A lone arginine stands among the acidic and amide side chains of this site on the bacterial enamine deaminase RidA, where helical residues meet several loops. The binder was a nanobody (VHH) of 114 residues. All structures and outcomes here came from computation, with nothing measured at the bench.

Target sequence: MEYLTSANTPAHLPFSEAVRVGHTVYLSGQIGLIPGTSELANDNFDQEARQVMSNIKTTLETHRMSMADLVKCTVMLTDIKEFGRFNQVYKSFFQAPFPARSAFVVKELALGAQVEVECIAALSQ

Starting nanobody: QVQLVESGGGLVQAEGSLRLSCLVSGDIPSSGYLGWYRQAPGKQREFVARILGGGTTYYADSVRGRFTISKDNSKKTLYLQMGSLQPEDTAVYYCRLYKSDSYWGQGTQVTVSS

Here is the predicted structure of the unmutated complex.
């Protein structure tokens, strides 16, 4: 079992960036934080959603994985009306086949984020 | 459509106080947020404070303990109570509503003299 971290996840926070258990990697959820800051990239929803997916991609690459290793993602929105806009952004980060997915609405997310995505990766053999 | 109108800016001496108001025409969303941003001459616009629909507040480190954000849903008004003002707080202050897209006010000038 390996607890993964990087400079993008400060050591004082009460969670790991990811945890590897055998061939499965559980990633912490990502909100649209601008790298190296506590500010959201949120001039609009599309930018915020893109930042979330980019942060996931960066986390994977830091630990020698890629978006193609993702097998499950959970999408948390604060407004179901944004689902179509989210899907367009999300789709642009993958080539088929896509990970399994759940999506639903929550009351609030940290820092006033309007989307959070949590993913699980599976490594080959 | 949403419109935002700020008021309450002006000239104030250092260590003084000022209260900004932002009138929101339209409904204040339960799942987005209202906030204050500021822009000093020659600088990028920066976050000051935000309040979520449920009342949770967040502040930039530079203003924590000196500024208080609040809202009155019945008056559709967002407030920023600014205390212990310093010359570095001089900026145009903008009200923002964020729900999917951003809606911005025209801004109100705050000038803090030494």
């Amino acid at each position: 079992m390996e607890y993964l971290t990087s400079a993008n996840t400060p050591a004082h926070l009460p969670f790991s960036e990811a945890v590897r258990v055998g061939h499965t990697v559980y990633l912490s959820g990502q909100i649209g934080l601008i790298p190296g800051t506590s500010e959201l990239a949120n001039d609009n929803f599309d930018q915020e959603a893109r930042q979330v997916m980019s942060n996931i991609k960066t986390t994977l690459e830091t630990h020698r994985m890629s978006m193609a290793d993702l097998v499950k993602c959970t999408v948390m929105l604060t407004d179901i009306k944004e689902f179509g806009r989210f899907n367009q952004v999300y789709k642009s980060f993958f080539q088929a086949p896509f990970p399994a997915r759940s999506a639903f609405v929550v009351k609030e997310l940290a820092l006033g984020a309007q989307v959070e995505v949590e993913c699980i990766a599976a490594l080959s053999q | 459509q949403v419109q935002l109108v700020e008021s309450g800016g002006g000239l104030v001496q250092a260590e003084g106080s000022l209260r900004l108001s932002c009138l929101v025409s339209g409904d204040i969303p339960s799942s987005g947020y209202l906030g204050w941003y500021r822009q000093a001459p020659g600088k990028q616009r920066e976050f000051v404070a935000r309040i979520l629909g449920g009342g949770t507040t967040y502040y930039a480190d530079s203003v924590r303990g000196r500024f208080t954000i609040s809202k009155d849903n019945s008056k559709k008004t967002l407030y920023l109570q600014m205390g212990s003002l310093q010359p570095e707080d001089t900026a145009v202050y903008y009200c923002r509503l964020y729900k999917s897209d951003s809606y911005w006010g025209q801004g109100t000038q705050v000038t803090v003299s030494s």

Numbering runs sequentially along each chain and follows no antibody scheme. In the starting model, the nanobody's CDR2 lay against the target loop from Glu108 to Gly112. CDR3 reached the target's Asn42 to Phe45 stretch, along with Asp79, Glu82, Gln114 and that arginine, Arg85. Each design was made from the running best and compared with it.

The first design carried G53H in CDR2, where the glycine only grazed the target's Glu108. Predicted binding was essentially unchanged. His53 found no lasting contact with the target, so the added ring probably had little to contribute or disturb. The starting nanobody remained the running best.

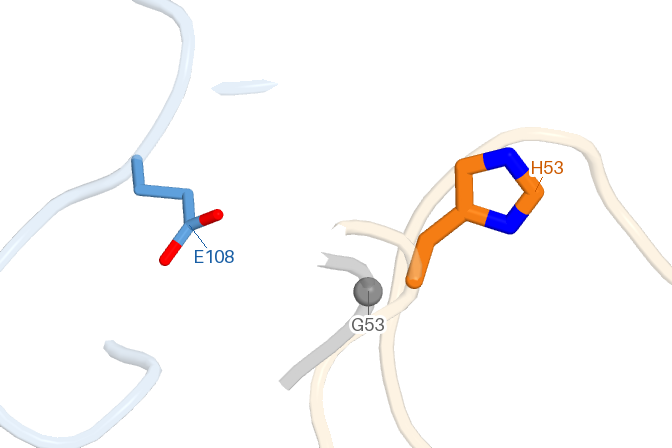
G53H near the target's Glu108, with the old side chain in gray, the new one in orange and target residues in blue. The close-ups each come from a single predicted structure, whose polar contacts are dashed; the text goes by what most predictions agree on, which may be fewer bonds.

S100G altered a CDR3 serine that hydrogen-bonded to the target's Glu82, while its backbone bonded to Gln114 and to the backbone of Phe45. The mutation was predicted to strengthen binding, and this design became the running best. Gly100 gave up the Glu82 bond, kept both backbone interactions and added one to Arg85. The main chain seems to be what matters here, and glycine may have let it settle more comfortably against the target.

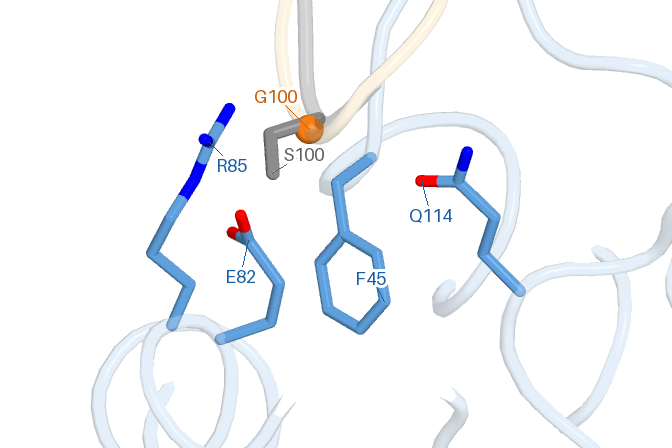
S100G with the target's Phe45, Glu82, Arg85 and Gln114.

Next came Y98F, also in CDR3. Tyr98 rested against the target's Asn42, Asn44 and Gln114, hydrogen-bonded to Glu48 and the Asn44 backbone, and used its own backbone to bond to Gln114. Removing the hydroxyl was predicted to weaken binding, and the tyrosine stayed. Phe98 lay against the same neighbors without any of those hydrogen bonds, and nanobody Gly100 lost its bond to Arg85. A bulky ring with no polar group was probably a poor match for such polar surroundings.

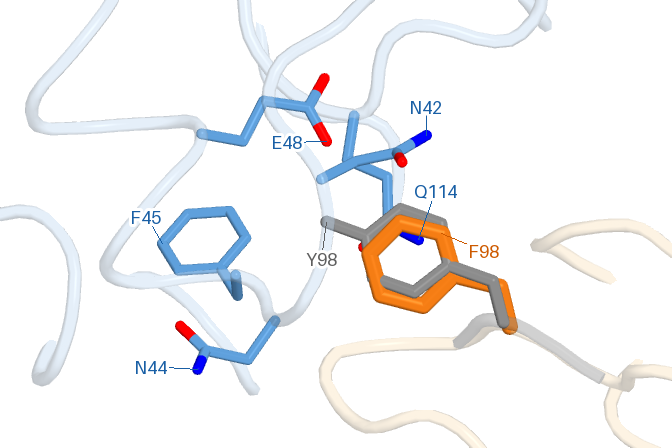
Y98F among the target's Asn42, Asn44, Phe45, Glu48 and Gln114.

Y58F made the same substitution in CDR2, where Tyr58 leaned on the target's Leu111 and hydrogen-bonded to its backbone. Predicted binding weakened, so the mutation was dropped. Phe58 still touched the leucine but could not make the bond. This suggests that the hydroxyl contributed something that nonpolar contact alone could not supply.

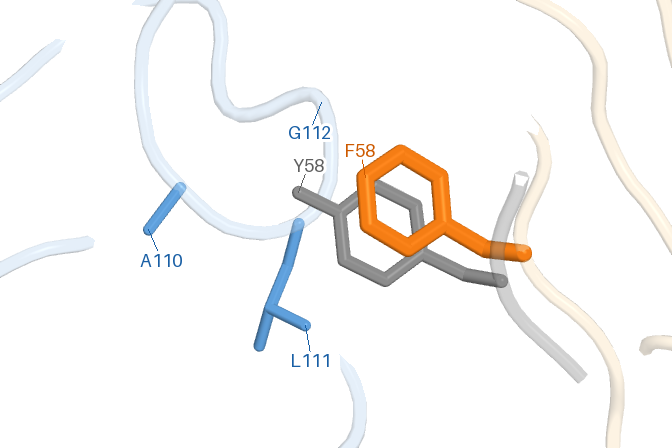
Y58F beside the target's Ala110, Leu111 and Gly112.

In the R50K design, the mutation fell on a CDR2 arginine that also donated a hydrogen bond to the backbone of the target's Leu111. Lysine was predicted to strengthen binding and was carried forward with S100G. Lys50 preserved the bond and added close contact with the leucine. Its slimmer tip may have fitted better than the broad guanidinium group, letting one side chain meet both the polar and nonpolar parts of that residue.

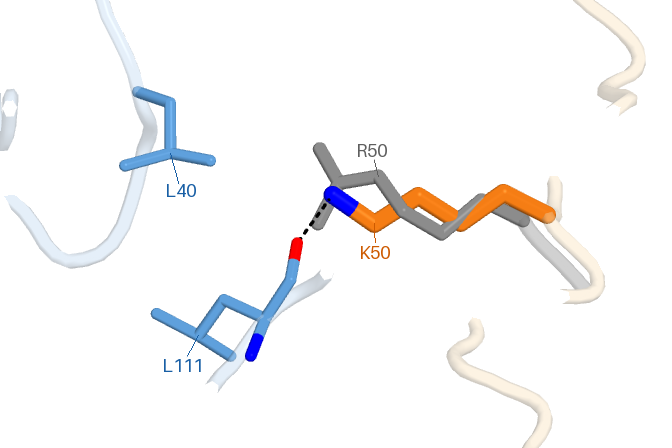
R50K with the target's Leu40 and Leu111.

Y98F was then tried with Lys50 in place. Tyr98 had the same hydrogen bonds as before and now also lay against the target's Glu48. This time the mutation was predicted to weaken binding sharply, and it was again set aside. Phe98 retained only its contacts with Asn42, Asn44 and Gln114. The repeat supported the idea that a ring in this spot needs its hydroxyl, although the contacts do not clearly explain the larger penalty.

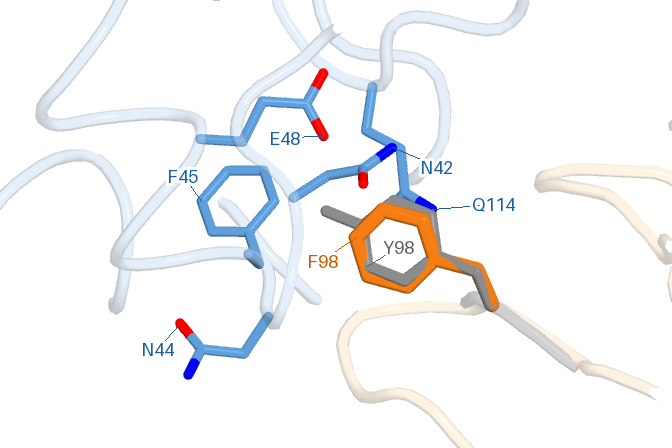
Y98F in the Lys50 background, with the target's Asn42, Asn44, Phe45, Glu48 and Gln114.

K99H replaced the CDR3 lysine that formed a salt bridge with the target's Asp79. The prediction showed no real change in binding, and the running best kept its lysine. His99 hydrogen-bonded to the same aspartate, while nanobody Thr56 picked up a bond to Glu108. Either a neutral donor served Asp79 about as well as a charged one, or the gain elsewhere offset a loss.

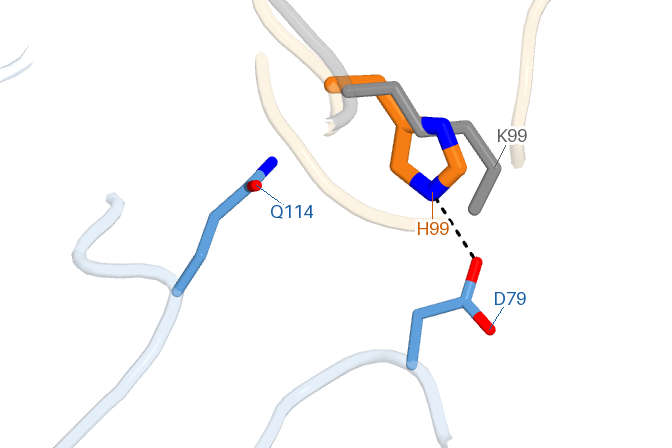
K99H near the target's Asp79 and Gln114.

With Y58S, the tyrosine that both touched and hydrogen-bonded to the target's Leu111 was cut down to a small polar residue. A large weakening of binding was predicted, and Tyr58 was retained. Ser58 made no persistent contact with the target, and nanobody Tyr98 also lost its bond to the Asn44 backbone. Serine's hydroxyl presumably could not reach far enough. Taken with the milder Y58F result, this suggests that the ring both provides contact and delivers the hydroxyl to its partner.

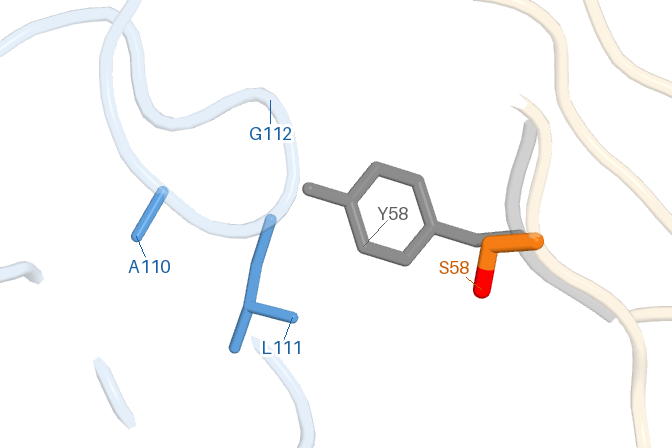
Y58S beside the target's Ala110, Leu111 and Gly112.

D101W put a large aromatic residue in place of the CDR3 aspartate that was salt-bridged to the target's Arg85. It was predicted to weaken binding and went no further. Trp101 did lie against the arginine, as aromatic rings often do, but that apparently fell short of replacing the charge pair.

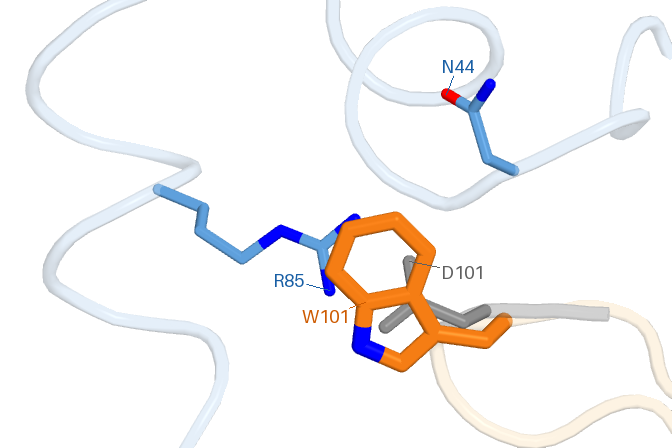
D101W with the target's Asn44 and Arg85.

The following design, Y98V, put a short branched side chain in place of the tyrosine that contacted the target's Asn42, Asn44, Glu48 and Gln114 and hydrogen-bonded to all but Asn42. It was predicted to strengthen binding, so Val98 joined Lys50 and Gly100 in the running best.

Val98 itself only brushed Asn42 and Gln114, but its nanobody neighbors changed their contacts. Arg96 gained a salt bridge with Asp43, Asp101 gained a hydrogen bond to the Phe45 backbone, and Ser102 traded a bond to the Asp43 backbone for close contact with that residue. Removing the ring probably let the rest of CDR3 seat itself better. That would also account for phenylalanine, which kept the bulk while losing the bonds that compensated for it.

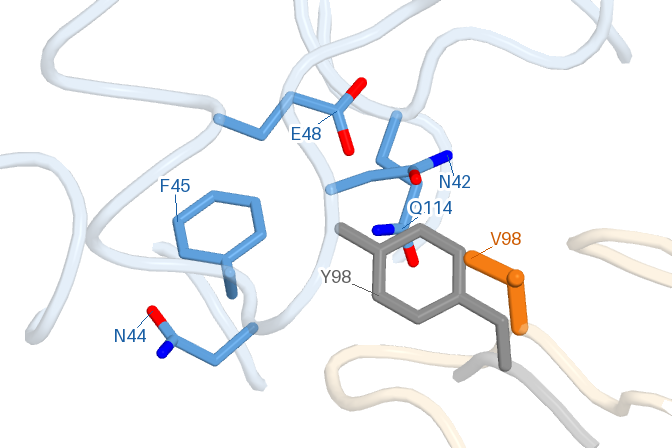
Y98V among the target's Asn42, Asn44, Phe45, Glu48 and Gln114.

Back in CDR2, L52Y enlarged a leucine that sat against the target's Glu108 and Gly112. Binding was predicted to weaken substantially, and the leucine was kept. Tyr52 held on to both contacts and even added a hydrogen bond to the Gly112 backbone. However, nanobody Lys50 lost its close contact with Leu111, and Tyr58 lost both its contact and its hydrogen bond there. The larger ring likely shifted CDR2 against this loop, costing its neighbors more than it gained.

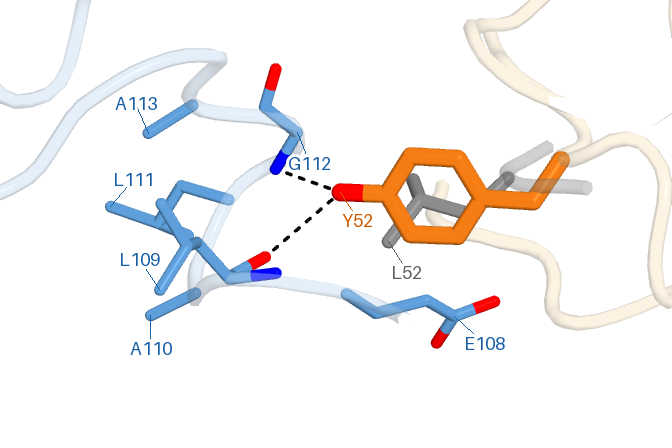
L52Y along the target loop from Glu108 to Ala113.

G100L added a side chain to the CDR3 glycine whose backbone bonded to the target's Phe45 and Gln114. The predicted result was much weaker binding, so glycine stayed. Leu100 maintained both backbone bonds and pressed against Glu82. A greasy group beside a carboxylate can shut out water without replacing it, and leucine also restricts the backbone more than glycine does. Either could have contributed, and since serine also trailed glycine, this position seemed to prefer no side chain.

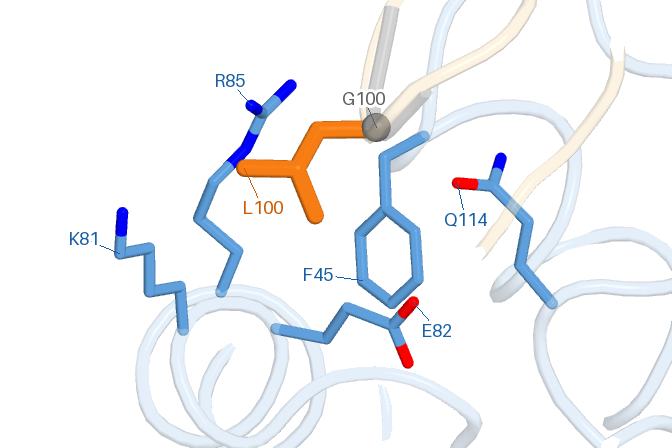
G100L with the target's Phe45, Lys81, Glu82, Arg85 and Gln114.

G54L made the same exchange in CDR2, at a glycine whose backbone hydrogen-bonded to the target's Glu108. Here predicted binding hardly moved, and the running best was unchanged. Leu54 kept the backbone bond and added contacts with Lys107 and Glu108. There was apparently room for it, but lying against these flexible, charged side chains probably offered little hydrophobic benefit.

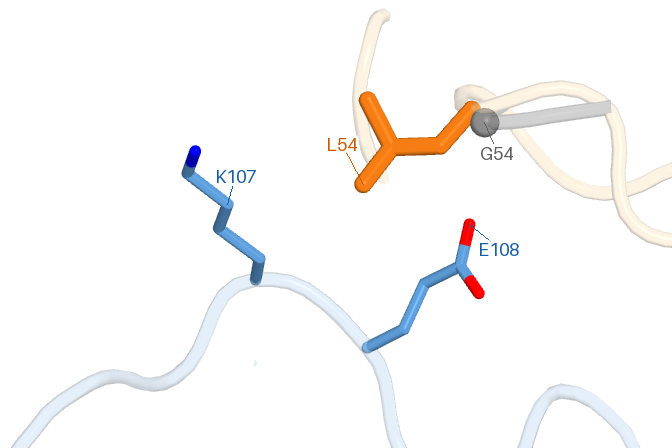
G54L next to the target's Lys107 and Glu108.

D101W was revisited in the Val98 background, where Asp101 touched the target's Asn44 and bonded to the Phe45 backbone as well as pairing with Arg85. The mutation was now predicted to weaken binding severely and was not adopted. Trp101 retained only the Asn44 contact. The penalty was plausibly greater than before because the aspartate had taken on more work.

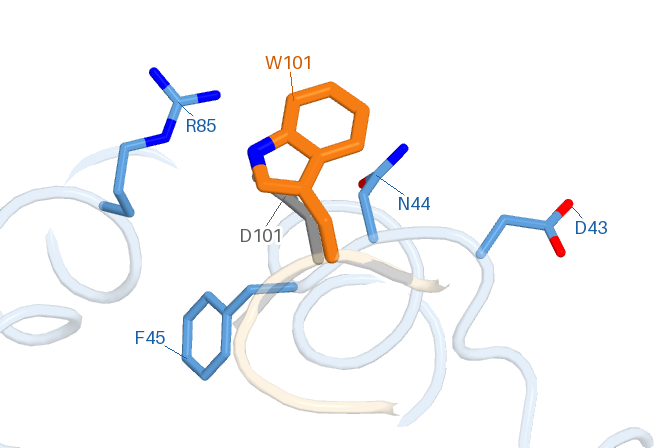
D101W in the Val98 background, with the target's Asp43, Asn44, Phe45 and Arg85.

D101L placed a side chain closer to aspartate's size and shape at the same junction of the target's Asn44, Phe45 and Arg85. This too was predicted to weaken binding greatly, leaving Asp101 in place. Leu101 made only glancing contact with Asp43 and Asn44, with neither the salt bridge nor the hydrogen bond. The loss with tryptophan was therefore unlikely to be a matter of bulk alone, and the missing carboxylate was the probable common cause.

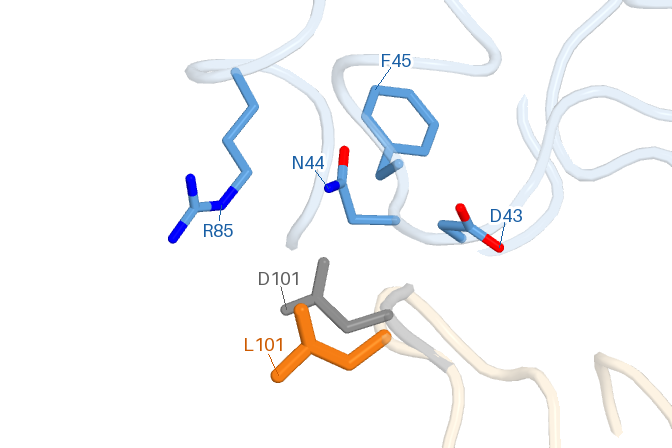
D101L with the target's Asp43, Asn44, Phe45 and Arg85.

In CDR1, Y33V shortened a tyrosine that hydrogen-bonded to the target's Asn42 and rested on Gly112. Predicted binding stayed about level, and the mutation was not carried forward. Val33 kept the Gly112 contact without the hydrogen bond, while nanobody Val98 came into firmer contact with Gln114. The bond to Asn42 appeared dispensable or easily compensated.

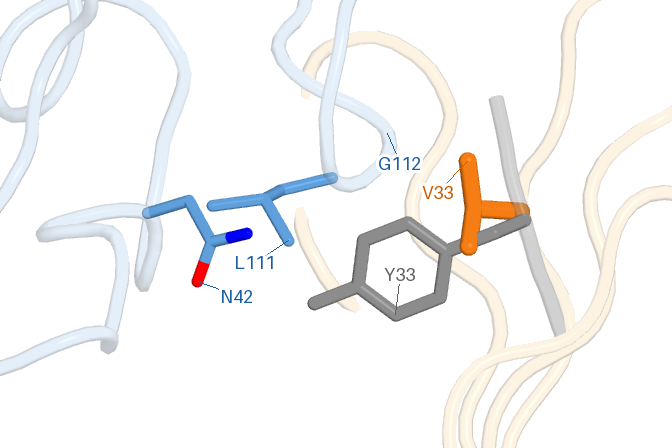
Y33V near the target's Asn42, Leu111 and Gly112.

The best design overall was R50K/Y98V/S100G. It was predicted to bind far more strongly than the starting nanobody, and its interface was modelled with confidence.

Final nanobody: QVQLVESGGGLVQAEGSLRLSCLVSGDIPSSGYLGWYRQAPGKQREFVAKILGGGTTYYADSVRGRFTISKDNSKKTLYLQMGSLQPEDTAVYYCRLVKGDSYWGQGTQVTVSS

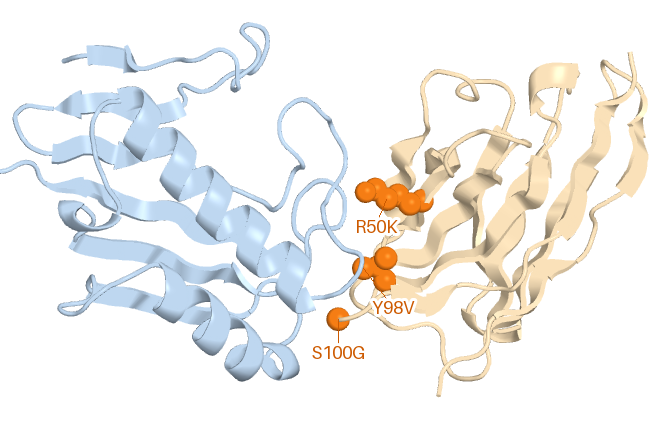
The final complex, with the target in pale blue, the nanobody in pale orange and the side chains of R50K/Y98V/S100G as orange spheres.

For this target, the predictions favor a binder anchored in two places. At the target's Leu111, they favor side chains that lie against the leucine while hydrogen-bonding to its backbone, as nanobody Lys50 and Tyr58 did. Position 58 did best with both ring and hydroxyl, and position 52 with a leucine, which left those neighbors undisturbed.

Across the target's Asn42 to Phe45 stretch and Arg85, they favor a compact CDR3 with well-placed charges. That means aspartate at nanobody position 101 to pair with Arg85, glycine at 100 with its backbone bonded to Phe45 and Gln114, and a small residue such as valine at 98. Arg96 then reached Asp43, though it was never mutated itself. Lysine or histidine at 99 suited the target's Asp79, and positions 33, 53 and 54 tolerated the substitutions tried without gain.

The changes to avoid are a ring without a hydroxyl at 58 or 98, a short side chain at 58, a larger one at 52, bulk at 100 and a hydrophobic replacement at 101. In these models, an extra contact at one position was worth less than letting the neighboring residues sit well.